# Reshaping a nanobody against an ankyrin repeat protein

The target, an ankyrin repeat domain-containing protein from the Terrabacteria group: MNNKKRYPVLHTEEEIIQRLCFLIINKNTAEFEYRLNQGIDPNIKVEGTPILMIASQFSLIDIEDKRAFEIVQLLLRYGANPLETDLTGKNAIDLLLTESEKEEKQLQSLFPSFIPYQKREILSHVI

The starting nanobody: QVQLQESGGGLVQAGGSLRLSCAASGNSFSRYFMGWYRQAPGKEREFVAAIFREGQTEYADSVKGRFTISRDNAKNTVYLQMNSLKPEDTAVYYCASLAKFYWGQGTQVTVSS

Modelled complex:
């Protein structure tokens, strides 16, 4: 493998899943964008979990590293549906909902049409 | 629920070795994506190693060449062999089924200088 920005050809969904997960862990935004631009489905699921939810989880683990969040933004830009659910019925919005101001700001930047009023209304019904 | 159980942590001198184990029960074992993370006091949790379905592995640069992740699918168990340990490796080590959002409770590794 030469070290110039040449990326291996991926032939199967399994190879694609494995590579995308590697790129999320390593926060390799350049190759991740390349793969999306080559037509990889941004709604792909890993054992029933949308890749967007996986990237979202990692952005919360390393909230100070903007590259983790950039992968979430890339997925959304290329058509990832934040309402797709995992096998438990949770979606990426459910992962990012929180009482803290920090997570609320992150949620707003991911879903610009989200209104804090809707969040307050939802929470008032959960007591 | 307790679906991942780490073991094998402890106190070791710099230059020493430890082997961590992570036993998965129920549906917590992922055939696609099992890994190890660690968290030192006052630091964010960081990636250590991952193993994928076909045996491919990834490592953080800080542990490459010193740590080896492996898996026994028949036992639903993931291992982390840690060699040439440094004081900087001191942390709580977490096993994870990352695609399924399961995390273990962690096992403490302390490397004395």
């Amino acid at each position: 493998m030469n070290n110039k920005k040449r990326y291996p050809v991926l032939h199967t969904e399994e190879e694609i899943i494995q590579r995308l997960c590697f790129l999320i862990i390593n926060k390799n935004t350049a190759e991740f964008e390349y793969r999306l631009n080559q037509g990889i489905d941004p709604n792909i699921k890993v054992e029933g979990t949308p890749i967007l939810m996986i990237a979202s989880q990692f952005s919360l683990i390393d909230i100070e590293d903007k590259r983790a969040f950039e992968i979430v933004q890339l997925l959304l830009r290329y058509g990832a549906n934040p309402l797709e659910t995992d096998l438990t019925g949770k979606n990426a919005i459910d992962l990012l909902l929180t009482e803290s101001e920090k997570e609320e700001k992150q949620l707003q930047s991911l879903f610009p049409s989200f209104i804090p009023y809707q969040k307050r209304e939802i929470l008032s019904h959960v007591i | 629920q307790v679906q991942l159980q780490e073991s094998g942590g402890g106190l070791v001198q710099a230059g020493g070795s430890l082997r961590l184990s992570c036993a998965a029960s129920g549906n917590s074992f992922s055939r696609y994506f099992m890994g190890w993370y660690r968290q030192a006091p006052g630091k964010e949790r960081e990636f250590v190693a991952a193993i994928f379905r076909e045996g491919q592995t990834e490592y953080a640069d800080s542990v490459k060449g010193r740590f080896t992740i492996s898996r026994d699918n028949a036992k639903n168990t993931v291992y982390l062999q840690m060699n040439s340990l440094k004081p900087e490796d001191t942390a709580v080590y977490y096993c994870a089924s990352l695609a399924k959002f399961y995390w273990g409770q962690g096992t403490q590794v302390t490397v004395s200088s």

The site centred on a hydrophobic patch of the target, including Cys21, Phe22, Ile25, Ile54 and Phe58, bordered by polar Glu14, Gln18, Glu47 and Gln57. Numbering runs sequentially along each chain, without an antibody scheme. Every structure and outcome here was computed, and none was measured. Each trial mutated the best nanobody so far, the parent sequence.

## Trial 1: F33Y and F52D

Phe33 in CDR1 lay against target Cys21, Ile25 and Phe58, and Phe52 in CDR2 against target Gln18, Cys21 and Phe22. The pair of mutations was predicted to be damaging, and no reliable pose emerged. Burying a hydroxyl or a charge on this greasy surface may have been costly.

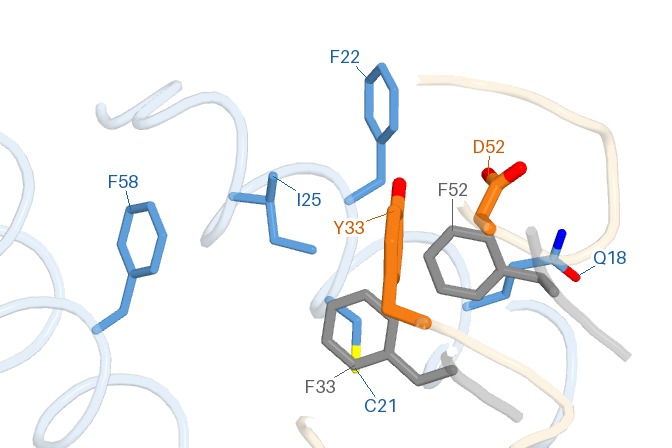
F33Y and F52D beside target Gln18, Cys21, Phe22, Ile25 and Phe58, with old side chains gray, new ones orange and target residues blue. In every panel, a dashed line is a polar contact in that particular model; only those that persist from model to model count as bonds in the text.

## Trial 2: T57S

Thr57 in CDR2 only grazed target Phe22. Serine was predicted to be tolerated, without gain, so the parent sequence stayed. It made no lasting contact, suggesting that threonine's methyl group contributed little.

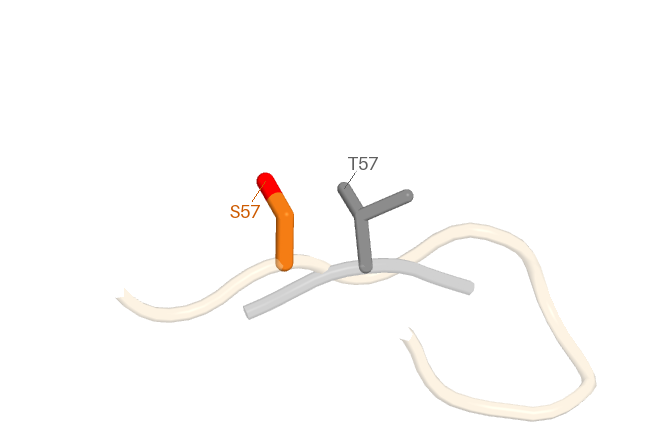
T57S, with no target residue near enough to draw.

## Trial 3: F52I

Isoleucine alone replaced the CDR2 ring that touched target Gln18, Cys21 and Phe22. This was predicted to be advantageous and was kept. Ile52 traded Gln18 for target Ile25, while the nanobody's Tyr32 and Arg53 picked up Gln18. A compact, branched hydrocarbon probably fitted the helix better.

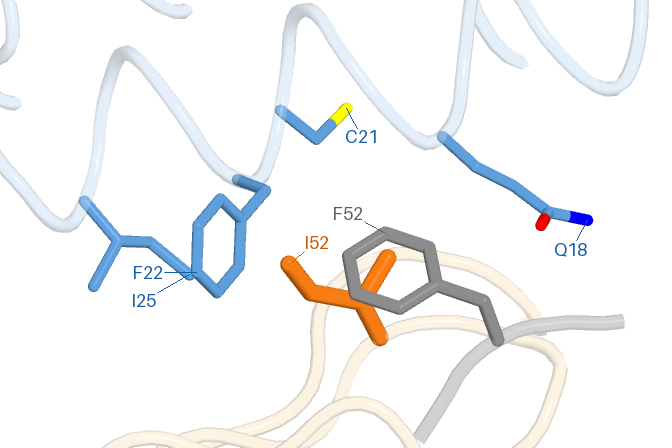
F52I with target Gln18, Cys21, Phe22 and Ile25.

## Trial 4: F101P

Phe101 in CDR3 rested on target Thr49, Met53, Ile54, Gln57 and Leu95. With proline, the nanobody was expected to be a far weaker binder. Its placement became uncertain, perhaps because proline both shortened the side chain and constrained the backbone.

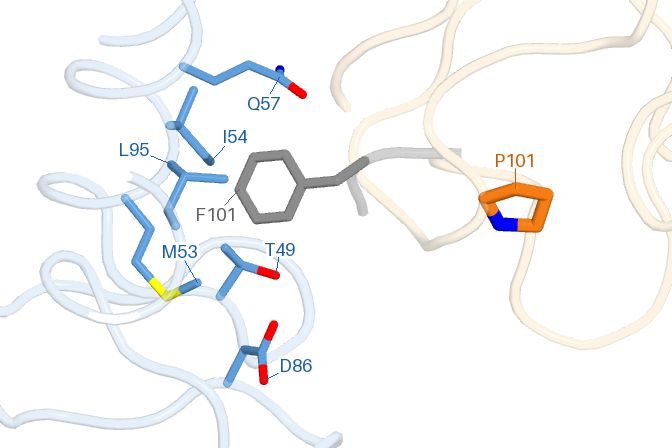
F101P, laid onto the earlier pose, with target Thr49, Met53, Ile54, Gln57, Asp86 and Leu95.

## Trial 5: F33L

Phe33 now touched target Cys21, Ile25, Ile54 and Phe58. Leucine gave what was expected to be a stronger binder, the new parent sequence. Leu33 retained only Ile25 and Phe58, so fit may have mattered more than the extent of contact.

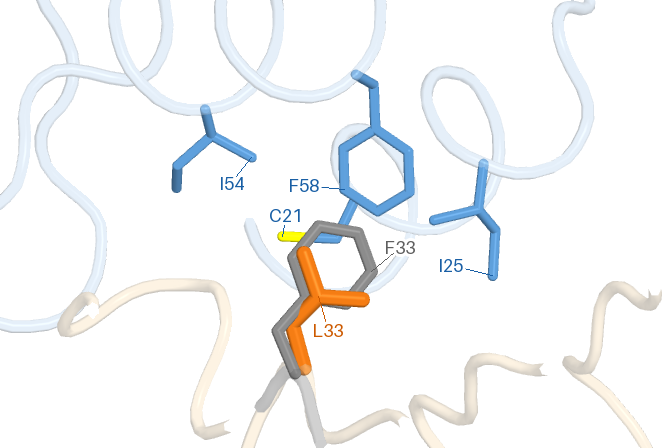
F33L with target Cys21, Ile25, Ile54 and Phe58.

## Trial 6: F29S

Phe29 in CDR1 merely brushed target Glu47. Serine was predicted to be damaging here. It sat just as loosely, and nanobody Arg53 even gained a salt bridge to target Glu14, so the contacts did not explain the loss.

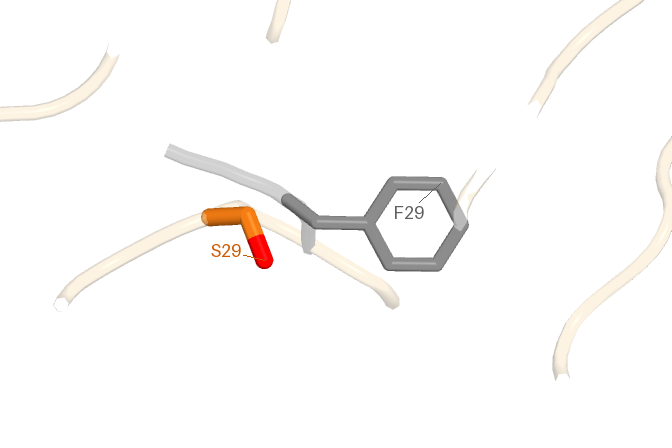
F29S, with no target residue close enough to show.

## Trial 7: A99L

Ala99 in CDR3 made a backbone hydrogen bond to target Thr49. The prediction for leucine was severely damaging. Leu99 kept that bond and reached target Val46, Glu47 and Ile54, but nanobody Ala50 and Gln56 left target Ile25 and Phe22. In this parent sequence, the added bulk may have disturbed packing elsewhere.

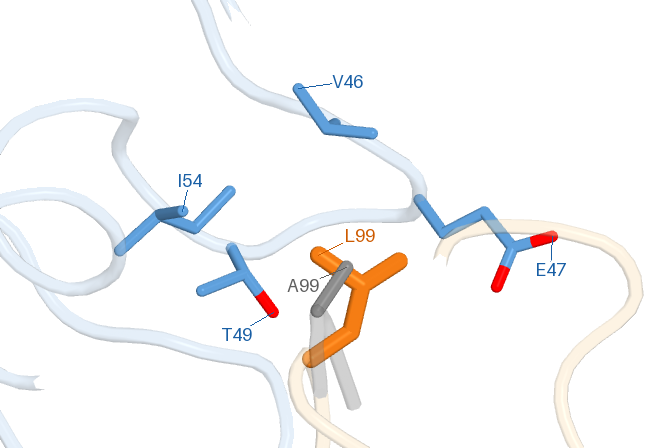
A99L with target Val46, Glu47, Thr49 and Ile54.

## Trial 8: L33Y and I52F

Leu33 contacted target Ile25 and Phe58, while Ile52 spanned target Gln18, Cys21, Phe22 and Ile25. Aromatic rings at both positions were predicted to be highly damaging, leaving no credible pose. This variant differed from the starting nanobody only by Tyr33, which suggested that its hydroxyl was poorly accommodated.

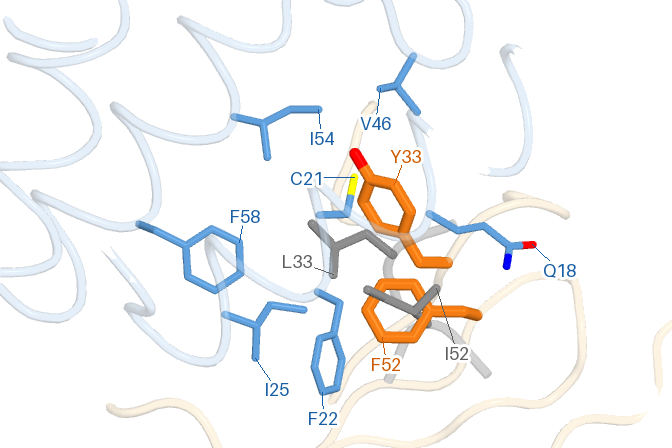
L33Y and I52F with target Gln18, Cys21, Phe22, Ile25, Val46, Ile54 and Phe58.

## Trial 9: L98R

Leu98 in CDR3 leaned on target Phe58. The arginine variant was expected to be a much weaker binder and could not be placed reliably. A long, charged side chain probably suited this hydrophobic spot poorly.

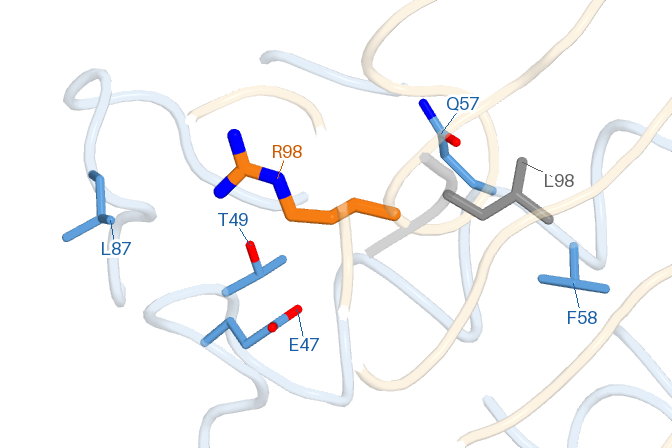
L98R with target Glu47, Thr49, Gln57, Phe58 and Leu87.

## Trial 10: E58G and F101L

Glu58 in CDR2 touched target Ile25 and hydrogen-bonded to target Asn26, while Phe101 in CDR3 met target Thr49, Met53, Gln57 and Leu95. Together the mutations were predicted to be advantageous, and both were carried forward. Gly58 made little contact, and Leu101 kept all but Leu95. Nanobody Thr57 gained a backbone hydrogen bond to Asn26, and framework Phe47 reached target Phe58. Smaller side chains may have let the surfaces settle, though neither mutation could be credited alone.

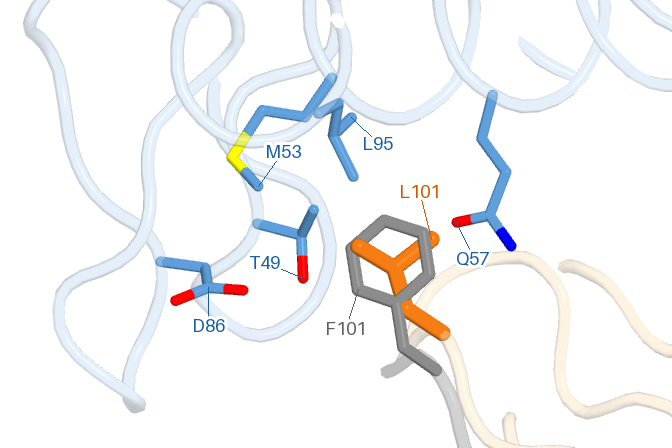
F101L with target Thr49, Met53, Gln57, Asp86 and Leu95.

## Trial 11: E54N

Glu54 in CDR2 had no consistent partner. Asparagine was expected to make a stronger binder and joined the parent sequence. Asn54 packed against target Gln18 with a backbone hydrogen bond, and nanobody Tyr32 and Arg53 formed polar links to target Glu14. Removing a negative charge near that glutamate plausibly helped.

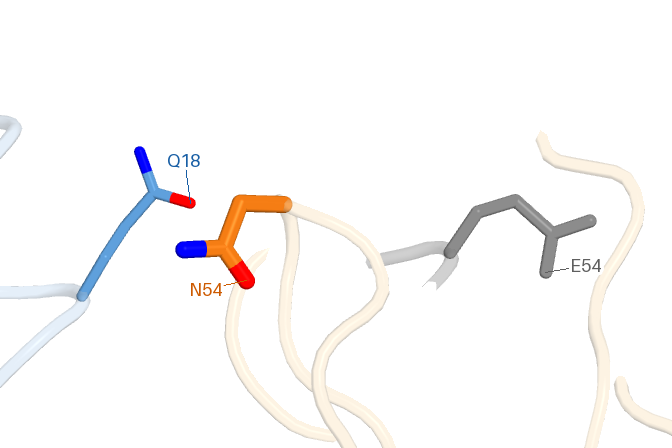
E54N with target Gln18, the old nanobody laid onto the new pose.

## Trial 12: I52Y and T57I

In CDR2, Ile52 sat on target Cys21 and Phe22, and Thr57 made its backbone hydrogen bond to target Asn26. The double mutation was predicted to be very damaging. Tyr52 added target Gln18 and Ile25, but Ile57 lost Asn26 and nanobody Tyr32 lost target Glu14 and Gln18. Wider packing apparently failed to repay those losses, whichever mutation caused them.

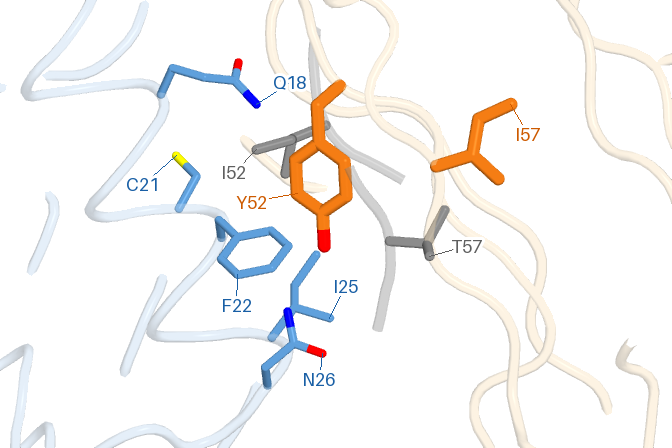
I52Y and T57I with target Gln18, Cys21, Phe22, Ile25 and Asn26.

## Trial 13: R53H and N54L

Arg53 in CDR2 formed a salt bridge with target Glu14, and both it and Asn54 touched target Gln18. A far weaker binder was expected from this pair. His53 scarcely reached Gln18, and Leu54 packed there without a hydrogen bond. Losing these polar links probably hurt, even though nanobody Arg31 took over the salt bridge.

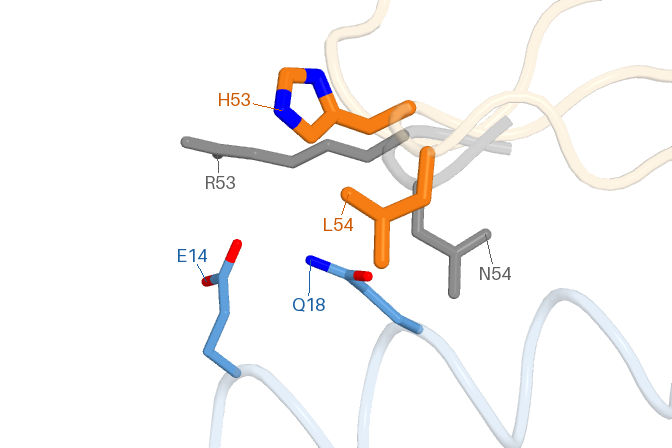
R53H and N54L with target Glu14 and Gln18.

## Trial 14: N54H

Histidine alone replaced Asn54, the CDR2 partner of target Gln18. The mutation was predicted to be damaging. His54 still touched Gln18, but nanobody Gln56 now supplied the hydrogen bond, and Tyr32 and Arg53 lost their packing there. The ring may have crowded its neighbours.

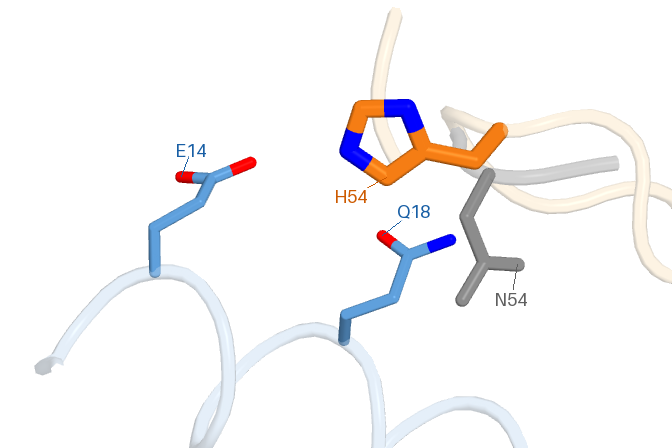
N54H with target Glu14 and Gln18.

## Trial 15: L33F

Leu33, now touching only target Ile25, reverted to phenylalanine. The result was expected to be a weaker binder. Phe33 added target Cys21 and Ile54, yet nanobody Thr57 lost its bond to target Asn26. As in trial 5, the smaller side chain seemed to fit better.

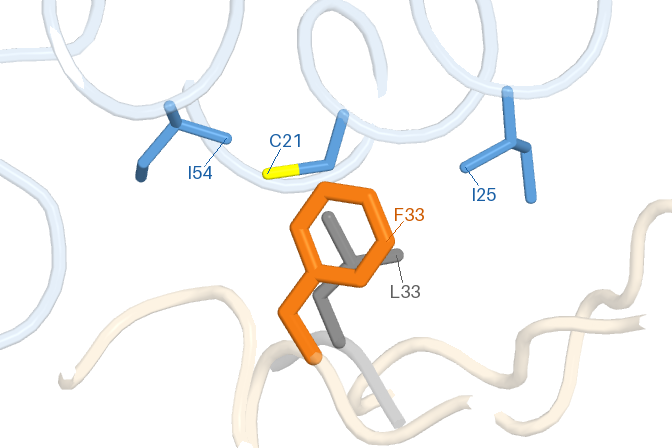
L33F with target Cys21, Ile25 and Ile54.

## Trial 16: Q56V

Gln56 in CDR2 lay on target Phe22. Valine was predicted to be strongly damaging. It kept that contact, while nanobody Tyr32 slipped off target Glu14 and Gln18. The branched side chain may have altered the loop, but the contacts offered no clear cause.

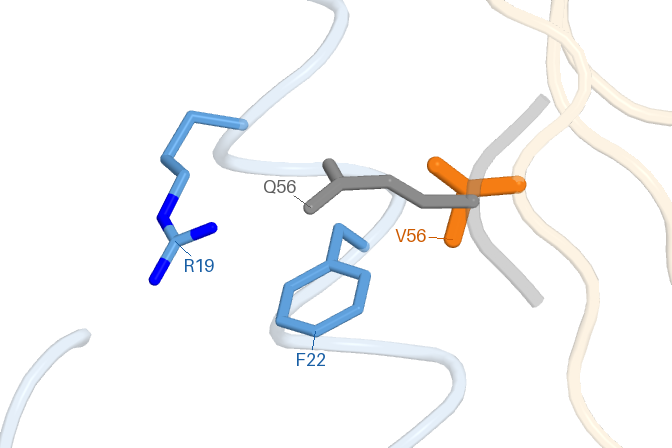
Q56V with target Arg19 and Phe22.

## Trial 17: F29S and A99L

Phe29 in CDR1 had no stable target contact, and Ala99 in CDR3 retained its backbone hydrogen bond to target Thr49. The combination was predicted to be advantageous and became the parent sequence. The pose shifted: Ser29 met target Glu47, Leu99 met target Ile54, and framework Glu44, Arg45 and Phe47 reached target Glu64, Phe111 and Ile61, respectively. Each mutation had been unfavourable alone in an earlier parent sequence, so the gain probably depended on their pairing, the intervening mutations, or both.

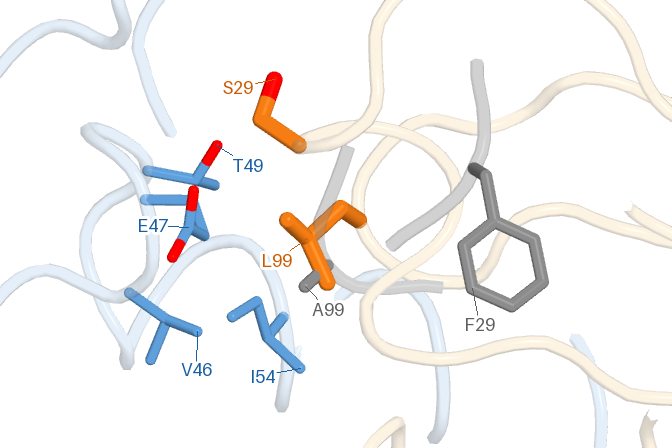
F29S and A99L with target Val46, Glu47, Thr49 and Ile54.

## Trial 18: G58Q and L99F

Gly58 in CDR2 skimmed target Ile25 and Asn26, and Leu99 in CDR3 rested on target Ile54. Enlarging both was predicted to be severely damaging, and no dependable pose remained. Either side chain might have exceeded the space available.

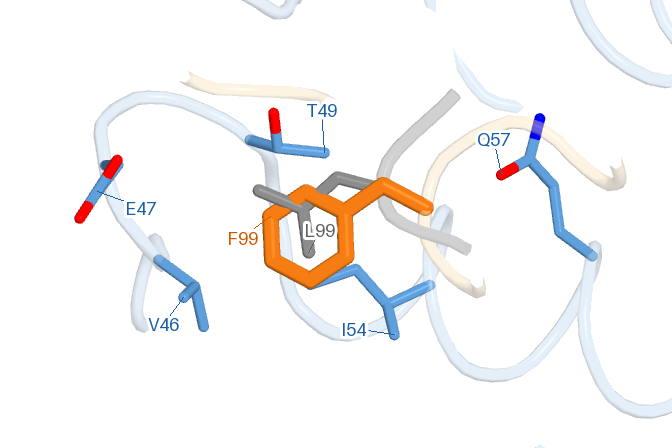
L99F with target Val46, Glu47, Thr49, Ile54 and Gln57.

## The resulting design

The best nanobody came from trial 17 and carried F29S, F33L, F52I, E54N, E58G, A99L and F101L. It was expected to be a far stronger binder than the starting design, with a confidently modelled interface.

Its sequence: QVQLQESGGGLVQAGGSLRLSCAASGNSSSRYLMGWYRQAPGKEREFVAAIIRNGQTGYADSVKGRFTISRDNAKNTVYLQMNSLKPEDTAVYYCASLLKLYWGQGTQVTVSS

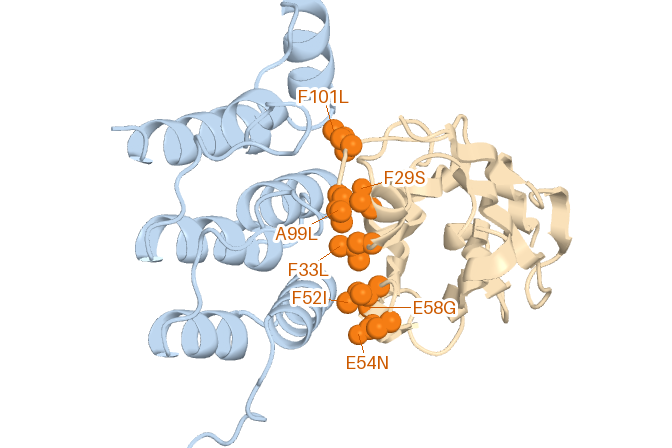
The final complex, with the target pale blue, the nanobody pale orange and the mutated side chains as orange spheres.

## What this target wants from a binder

The predictions favoured medium-sized aliphatic side chains over the hydrophobic patch: nanobody Leu33 and Ile52 on the target helix bearing Cys21, Phe22 and Ile25, and Leu98 near target Ile61. Leu101 on target Gln57 and Leu95, Leu99 on target Ile54, and the small Gly58 and Ser29 were favoured only as parts of paired mutations.

Around that patch, they favoured polar partners: nanobody Asn54 for target Gln18, Tyr32 for target Glu14, and Arg53 for a target glutamate, finally Glu47. Gln56 was best left on target Phe22. Backbone hydrogen bonds tied CDR2 to target Asn26 and CDR3 to target Gln57, while framework Tyr37, Arg45 and Phe47 extended the interface.

The predictions argued against aromatic rings at nanobody positions 33 and 52, histidine at 54, valine at 56, arginine at 98 and proline at 101. Extra contacts often accompanied a poorer prediction, so the fit of the whole interface appeared to matter more than the reach of any one side chain.